Interviewer: A phenylalanine sits in a loop between helices at this site on the target, a pre-mRNA-splicing factor Syf1/CRNKL1-like C-terminal HAT-repeats domain-containing protein.

The target sequence: ALYEELIANDIDRTREVYKSCVSIIPHSQFTFAKVWLLYAQFEIRQKELATARKVLGTAIGKCPKLKLFKGYIELELQLREFDRCRKIYEKYLEYDPGNSITWIKYAELEAILGNVDRSRAIYHLAINQPLMDMPEVLWKSFIDFETEQRV

The starting 90-residue minibinder: GEEEKKEAKESIKEFKEDIKSFVRWAKRVIKNSPKGSTDKKYVKSIKKAVKDLKEIYKLEVKLFKEDFGDDDIDDDFDDDDDLDDLDDDD

Folding the sequences together gives this model.
Amino acid sequence: ALYEELIANDIDRTREVYKSCVSIIPHSQFTFAKVWLLYAQFEIRQKELATARKVLGTAIGKCPKLKLFKGYIELELQLREFDRCRKIYEKYLEYDPGNSITWIKYAELEAILGNVDRSRAIYHLAINQPLMDMPEVLWKSFIDFETEQRV
Amino acid sequence: GEEEKKEAKESIKEFKEDIKSFVRWAKRVIKNSPKGSTDKKYVKSIKKAVKDLKEIYKLEVKLFKEDFGDDDIDDDFDDDDDLDDLDDDD
Repeated sequence: ALYEELIANDIDRTREVYKSCVSIIPHSQFTFAKVWLLYAQFEIRQKELATARKVLGTAIGKCPKLKLFKGYIELELQLREFDRCRKIYEKYLEYDPGNSITWIKYAELEAILGNVDRSRAIYHLAINQPLMDMPEVLWKSFIDFETEQRV
Repeated sequence: GEEEKKEAKESIKEFKEDIKSFVRWAKRVIKNSPKGSTDKKYVKSIKKAVKDLKEIYKLEVKLFKEDFGDDDIDDDFDDDDDLDDLDDDD
């Protein structure tokens, strides 16, 4: 079986393993984003959506790392909770406004949803940030976006 | 694809290094722990967490090989990454 941790006999044991690990790890010293993401993914497989959201919210509070924000956004995208995705993107970008890839992914989400004006507004906010980690990547994405629009 | 494989492989390597760092921290805590009943329970919890993290890592390597085929990713840890050889545990 590919996911032996999902066998009914082992579900409670597996949950206890994740709970124990995240409770013992000194999160101020270790960025164990992978453990938090695996725990949330485990709870999603158990159809415990509310628990998975609590796990990721707790994780972000203890370790505000990009990898955790991405994992949370991916969860909410799979659930088609786009307003939640927007809030998570905006929360991270308040924390790390110089992250070009995150701005691009946020703008691309709105473009995919058909909200061209909102997508363009996000690109404008991004290019006006004072320090970008990869401004050339951001500008190329913006140019490609505008080229794809006929207006 | 190749990009997904590379990202997954790098993620697995990062996880292994995180576990190694946690083991080093755990060895210092256990070695410097004053002898007492509460510290003994805490030490057992740390040892269990190390064991559990290694098992999670082995599962991740197994899943990686199922998705992308055999690779040179090592699912094991060397003796320096082990807490079971400590002298004063129960």

How do they meet?

Designer: That phenylalanine, target F32, touches both helix 1 and helix 2 of the binder. All structures and effects here come from computed predictions of the interface, with nothing measured in a lab. Each trial is compared with the parent sequence, the best design so far.

Interviewer: What does I19W+L63D do? Binder I19, in helix 1, grazes target F32, while L63, in helix 2, has no stable partner.

Designer: Predicted affinity holds level, so the parent sequence stays. W19 rests against target F32 and D63 brushes target L2, apparently without net benefit.

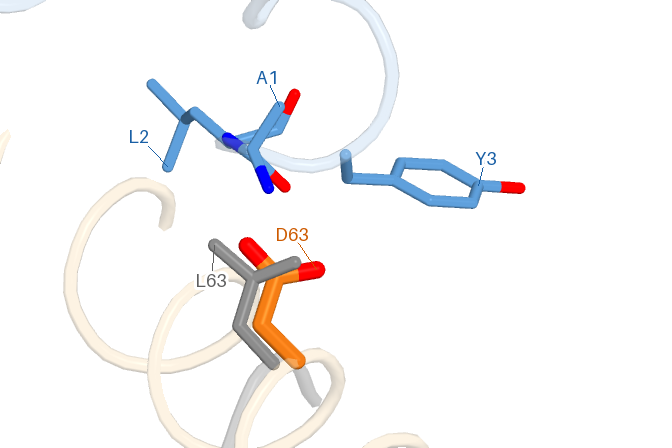
L63D beside target A1, L2 and Y3, with the old side chain gray, the new one orange and target residues blue. In every panel, a dashed line is a polar contact in that particular model; the discussion ignores those that don't recur across predictions.

Interviewer: And F22S? This helix 1 ring lies against target P26, F30 and F32.

Designer: Predicted affinity falls. Serine reaches only F32, and binder W25 loses its hydrogen bond to target Q29. Such a short side chain probably leaves the loop poorly covered.

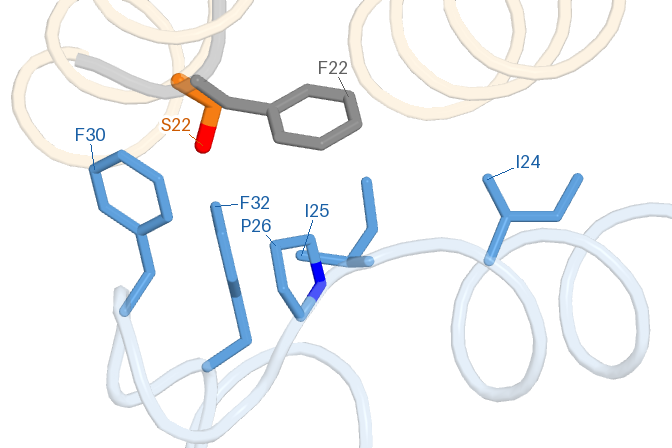
F22S with target P26, F30 and F32.

Interviewer: F22K+E60D replaces the same ring, along with a helix 2 glutamate that touches target L38.

Designer: There is little change in predicted affinity, and neither is kept. K22 contacts target F30 and F32, while D60 retains L38 and forms a salt bridge with target K34. Lysine's long hydrocarbon stem may partly replace the ring, or the bridge may offset a loss.

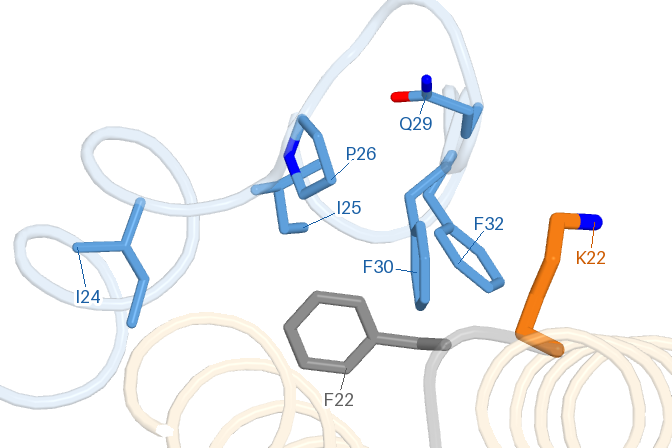
F22K with target P26, Q29, F30 and F32.

Interviewer: What about D52I+E66M? Binder D52, in helix 2, lies against target V17 and C21; E66 makes no lasting contact.

Designer: The pair makes predicted affinity fall. I52 keeps only V17, and binder A49 and E60 lose target I24 and L38, respectively. Isoleucine branches close to the backbone and may fit poorly, though its effect isn't isolated.

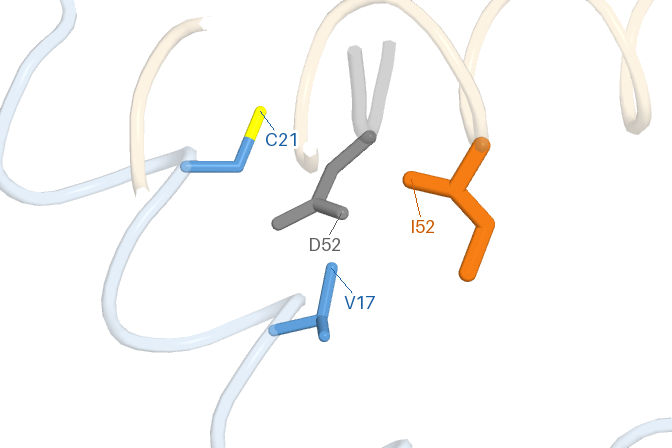
D52I with target V17 and C21.

Interviewer: F22I+S45Y+I56V alters the loop-facing ring and two helix 2 residues: S45, on target I24, and I56, on target V17 and Y18.

Designer: Predicted affinity falls, and the binder shifts. Y45 keeps I24 and V56 adds target T14, but I22 reaches only F32, and binder F15 loses target F32, K34 and V35. Reduced loop coverage may contribute.

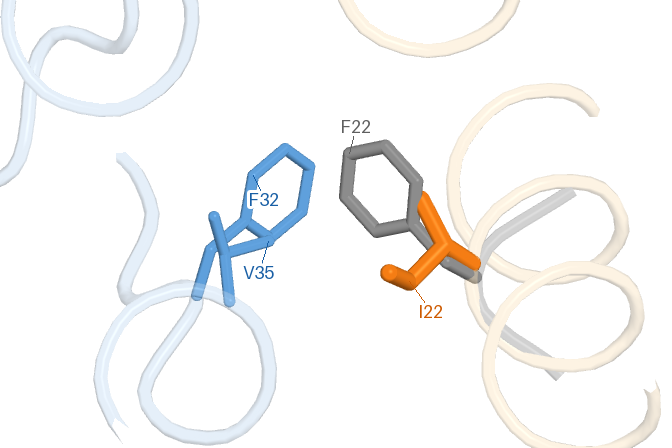
F22I with target F32 and V35, the old binder overlaid on the new pose.

Interviewer: How does F15L fare? In helix 1, F15 touches target F32, K34, V35 and L38.

Designer: Predicted affinity rises, and this becomes the parent sequence. Leucine keeps F32, K34 and L38 but gives up V35. The contacts alone don't explain the gain; perhaps a smaller hydrophobic side chain settles more easily against this target helix.

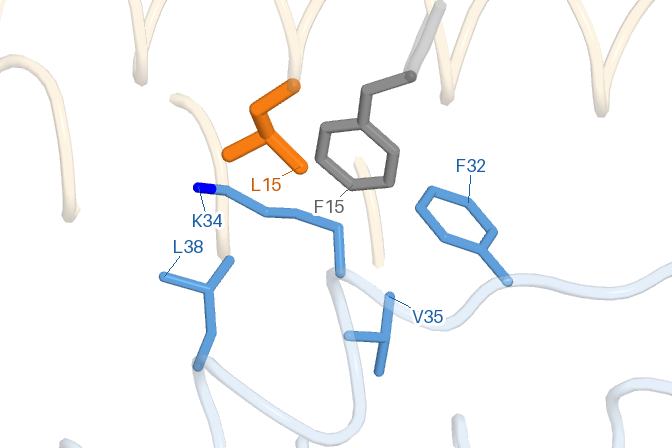
F15L with target F32, K34, V35 and L38.

Interviewer: Consider A49K+L59I+K62I, in helix 2. A49 sits against target I24, L59 grazes target Y3 and T14, and K62 has no regular partner.

Designer: Predicted affinity falls sharply. The binder can't be placed reliably, so there are no new contacts to read. Lysine may crowd the close approach that alanine allows, but any of these substitutions could contribute.

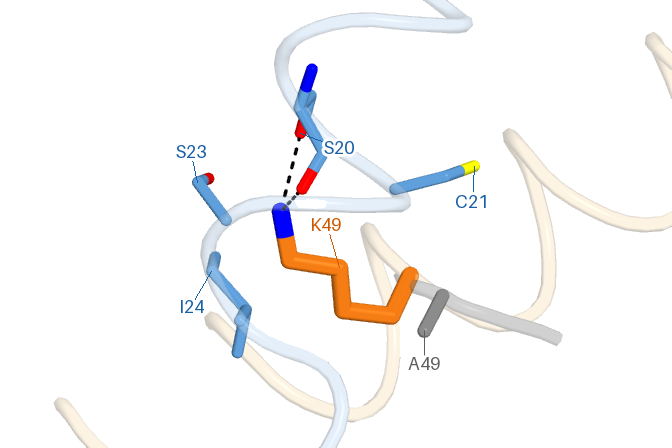
A49K with target S20, C21, S23 and I24.

Interviewer: And L15D+E66K? Binder L15 touches target F32, K34 and L38, whereas E66 has no settled contact.

Designer: A large fall in predicted affinity follows, with no dependable bound arrangement. The likely cost is burying a charged carboxylate beside hydrophobic F32 and L38, although K66 may share responsibility.

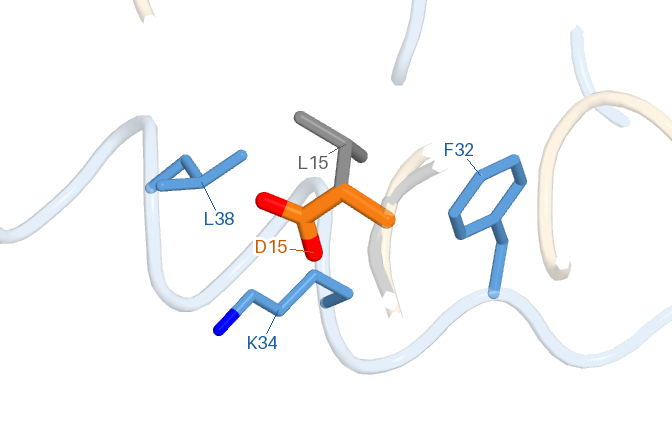
L15D overlaid on the earlier design's pose, with target F32, K34 and L38.

Interviewer: Y42W+E60D+L63I spans helix 2. Y42 skims target P26 and Q29, E60 touches target L38 and pairs with target R45, and L63 brushes that arginine.

Designer: Predicted affinity is about the same, so none carries forward. W42 finds no stable partner, D60 keeps L38 but moves its salt bridge to target K34, and I63 meets target E5. Gains and losses may cancel.

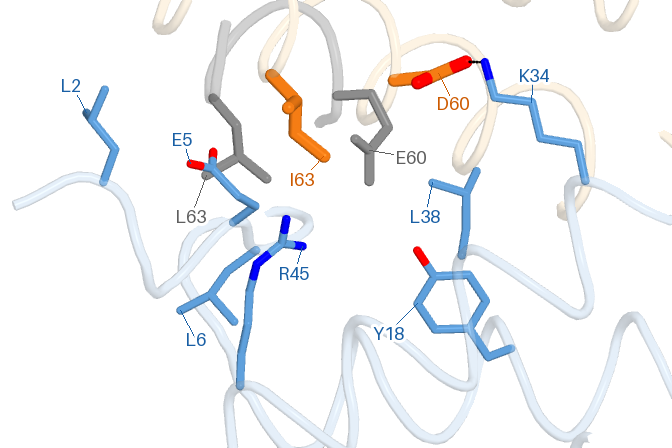
E60D+L63I with target E5, K34, L38 and R45.

Interviewer: What of I46S+L63T? Both helix 2 residues make only glancing contact, I46 with target I24 and P26, L63 with target R45.

Designer: Predicted affinity falls. Neither replacement engages the target consistently. Light hydrophobic contacts may matter, or serine and threonine may support the helix less well.

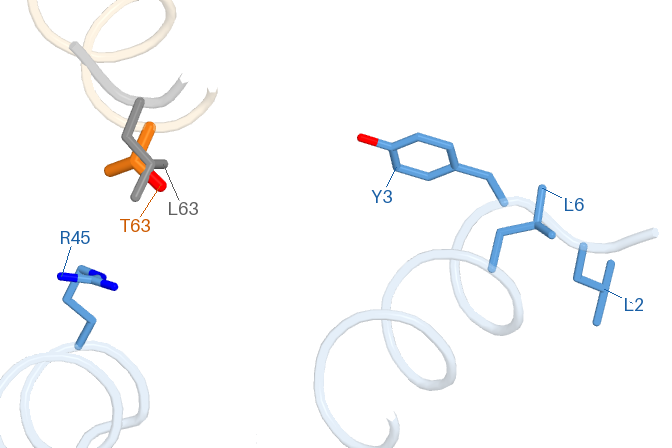
L63T with target L2, Y3, L6 and R45.

Interviewer: In F22L+E66K, the binder's ring starts against target I25, F30 and F32, and E66 still lacks a partner.

Designer: Predicted affinity falls steeply. L22 retains F30 and F32 but misses I25; binder I19 loses F32, and binder D52 loses a hydrogen bond to target S20. Leucine may lack the reach for this loop, though the charge reversal at 66 is never tested alone.

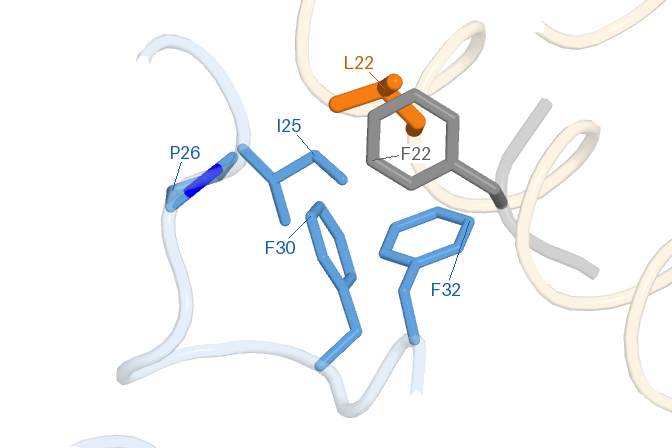
F22L with target I25, P26, F30 and F32.

Interviewer: What happens with D18G+W25F, in helix 1? D18 touches target F32 and forms a salt bridge with target K67; W25 covers target P26, Q29 and F30.

Designer: Predicted affinity rises, and both join the parent sequence. F25 keeps the same partners, G18 only skims target F30 and F32, and binder E14 gains target K34. Removing a charge beside F32 could help, as could a more compact ring; the trial can't separate them.

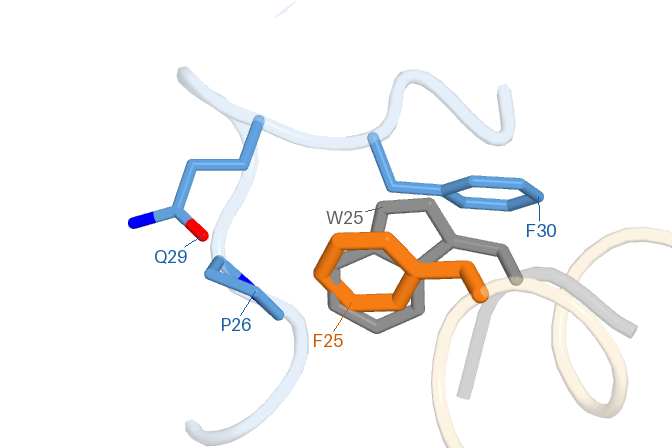
W25F with target P26, Q29 and F30.

Interviewer: And S45N+D52L+L63R? Binder S45 grazes target I24, and L63 grazes target R45. Binder D52 touches target V17 and C21 and hydrogen-bonds to S20.

Designer: Together they bring a rise in predicted affinity and carry forward. L52 lies against V17, S20 and C21, N45 still grazes I24, and R63 rests against R45 despite their like charges. Binder Y42 also engages target P26 and Q29. Leucine plausibly suits the largely nonpolar patch, with a shape isoleucine lacks, but no single substitution can take the credit.

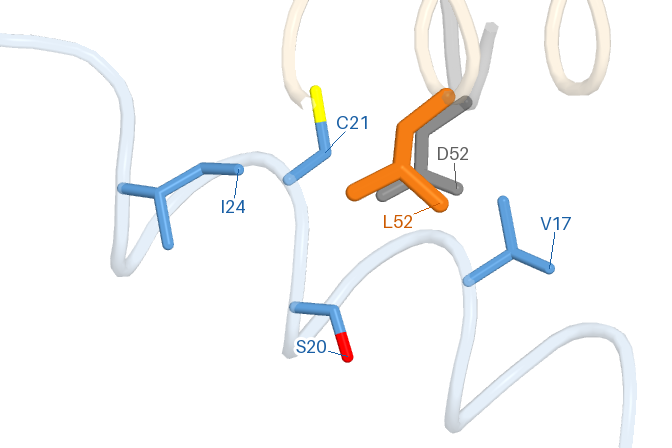
D52L with target V17, S20, C21 and I24.

Interviewer: Take L15A+L53F+I56V. Binder L15 touches target F32, K34 and L38. In helix 2, L53 meets target C21, I25, F32 and V35, and I56 meets target V17, Y18 and C21.

Designer: Here predicted affinity falls. F53 adds target I24, but A15 keeps only K34, V56 loses V17, and binder F22 loses I25 and F32. The smaller side chains probably leave gaps, while the new ring may displace its neighbours.

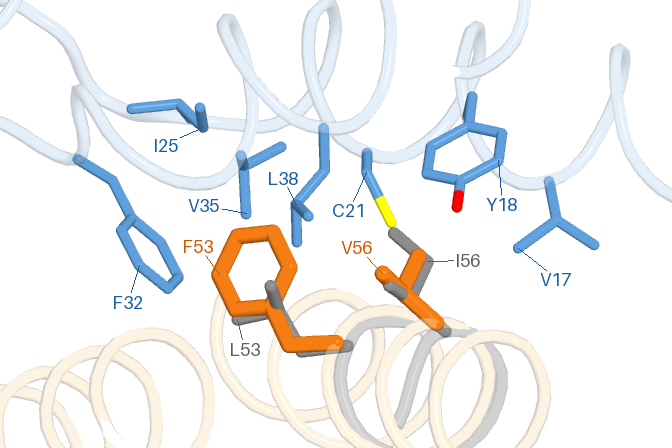
L53F+I56V with target V17, Y18, C21, I25, F32 and V35.

Interviewer: What does E60V do alone? The binder's glutamate touches target L38, hydrogen-bonds to Y18 and forms a salt bridge with R45.

Designer: It leaves predicted affinity essentially unchanged, and E60 stays. Valine keeps only L38. The polar bonds may do little more than repay the cost of taking glutamate out of water.

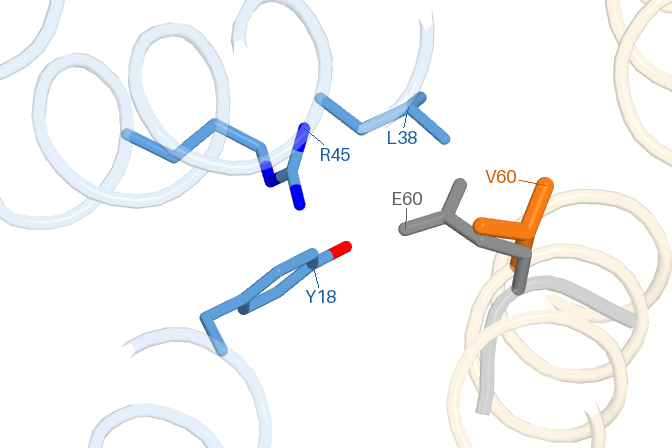
E60V with target Y18, L38 and R45.

Interviewer: And K48L? This helix 2 lysine leans on target I24.

Designer: Predicted affinity falls a long way. L48 has no persistent contact, and the binder repositions, its S11 and E14 losing target K34. Lysine may suit an interface edge, with its stem on I24 and its charge in water, though that hardly explains so large an effect.

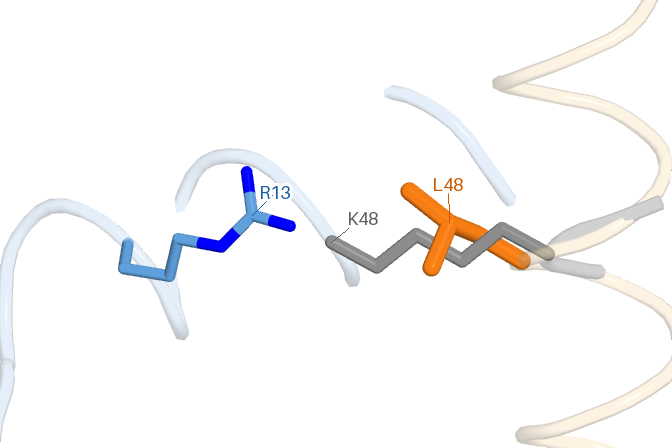
K48L with target R13, the old binder overlaid on the new pose.

Interviewer: How about F22Y+Y42H? Binder F22 spans target I25, P26, F30 and F32; Y42 touches P26 and hydrogen-bonds to target Q29.

Designer: Predicted affinity holds steady, and the parent sequence stands. Y22 keeps all but P26, while H42 keeps P26 without the hydrogen bond. Another aromatic ring seems acceptable against the loop.

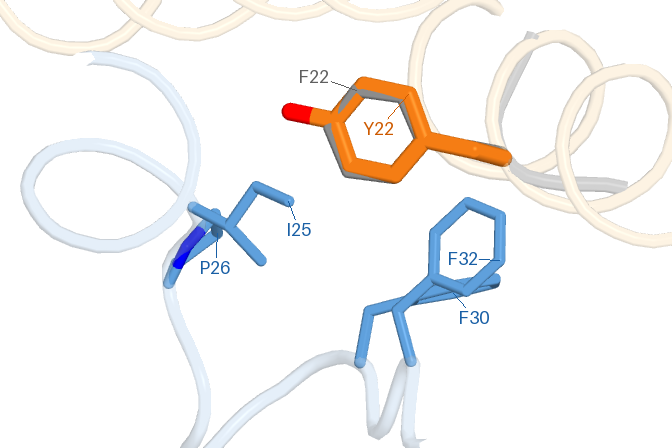
F22Y with target I25, P26, F30 and F32.

Interviewer: E14Y+F22V changes that same phenylalanine and a helix 1 glutamate that forms salt bridges with target K34 and K67.

Designer: The fall in predicted affinity is large. Y14 touches both lysines and hydrogen-bonds to K67, but the bridges are gone. V22 keeps only target F30 and F32, and binder S21 and F25 lose F30 and P26, respectively. Lost charge pairing and poorer loop coverage may both contribute.

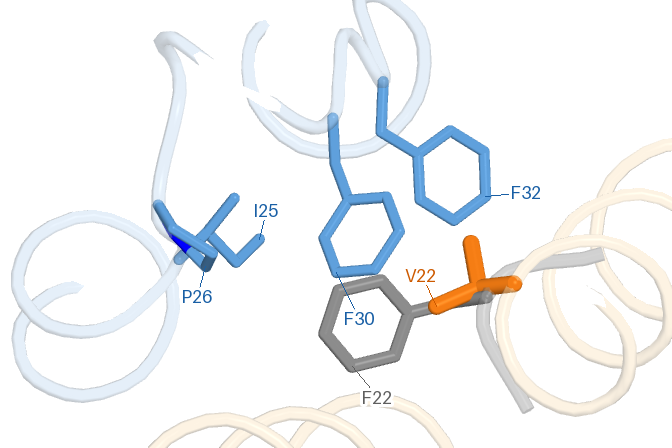
F22V with target I25, P26, F30 and F32.

Interviewer: Which design comes out best overall?

Designer: The one carrying F15L+D18G+W25F+S45N+D52L+L63R. Its predicted affinity is far above the start's, and its interface is modelled with confidence.

Its sequence: GEEEKKEAKESIKELKEGIKSFVRFAKRVIKNSPKGSTDKKYVKNIKKAVKLLKEIYKLEVKRFKEDFGDDDIDDDFDDDDDLDDLDDDD

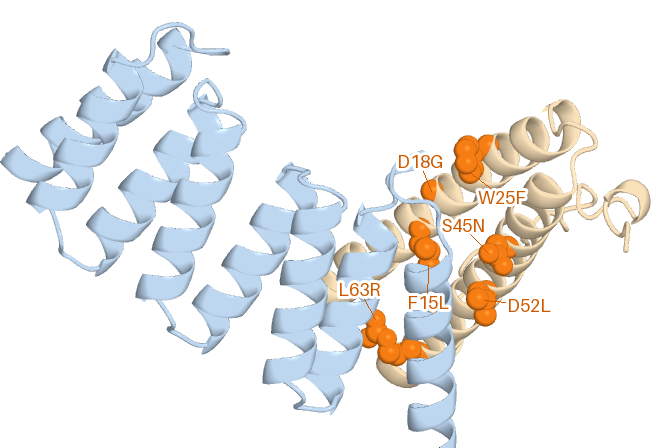
The whole final complex, target pale blue and binder pale orange, with side chains that differ from the start as orange spheres.

Interviewer: What does this target want from a binder?

Designer: The predictions favor well-fitted hydrophobic side chains around target F32 and its flanking helices. On binder helix 1, that means leucine at 15 and phenylalanine or tyrosine at 22, with G18 and F25 favored as a pair. Lysine at 22 is tolerated alongside E60D, but every variant with serine, valine, isoleucine or leucine there loses predicted affinity.

On binder helix 2, the favored design lays L52, L53 and I56 across target V17, Y18, C21 and F32, places K48 and a small A49 against target I24, and keeps I46 by target P26. Binder position 60 is more forgiving, despite its polar bonds.

The predictions argue directly against F22S and K48L. With less certainty, because the substitutions come in groups, they also disfavor aspartate or alanine at 15, lysine at 49, isoleucine at 52, valine at 56, and giving up binder E14's salt bridges to the target's lysines.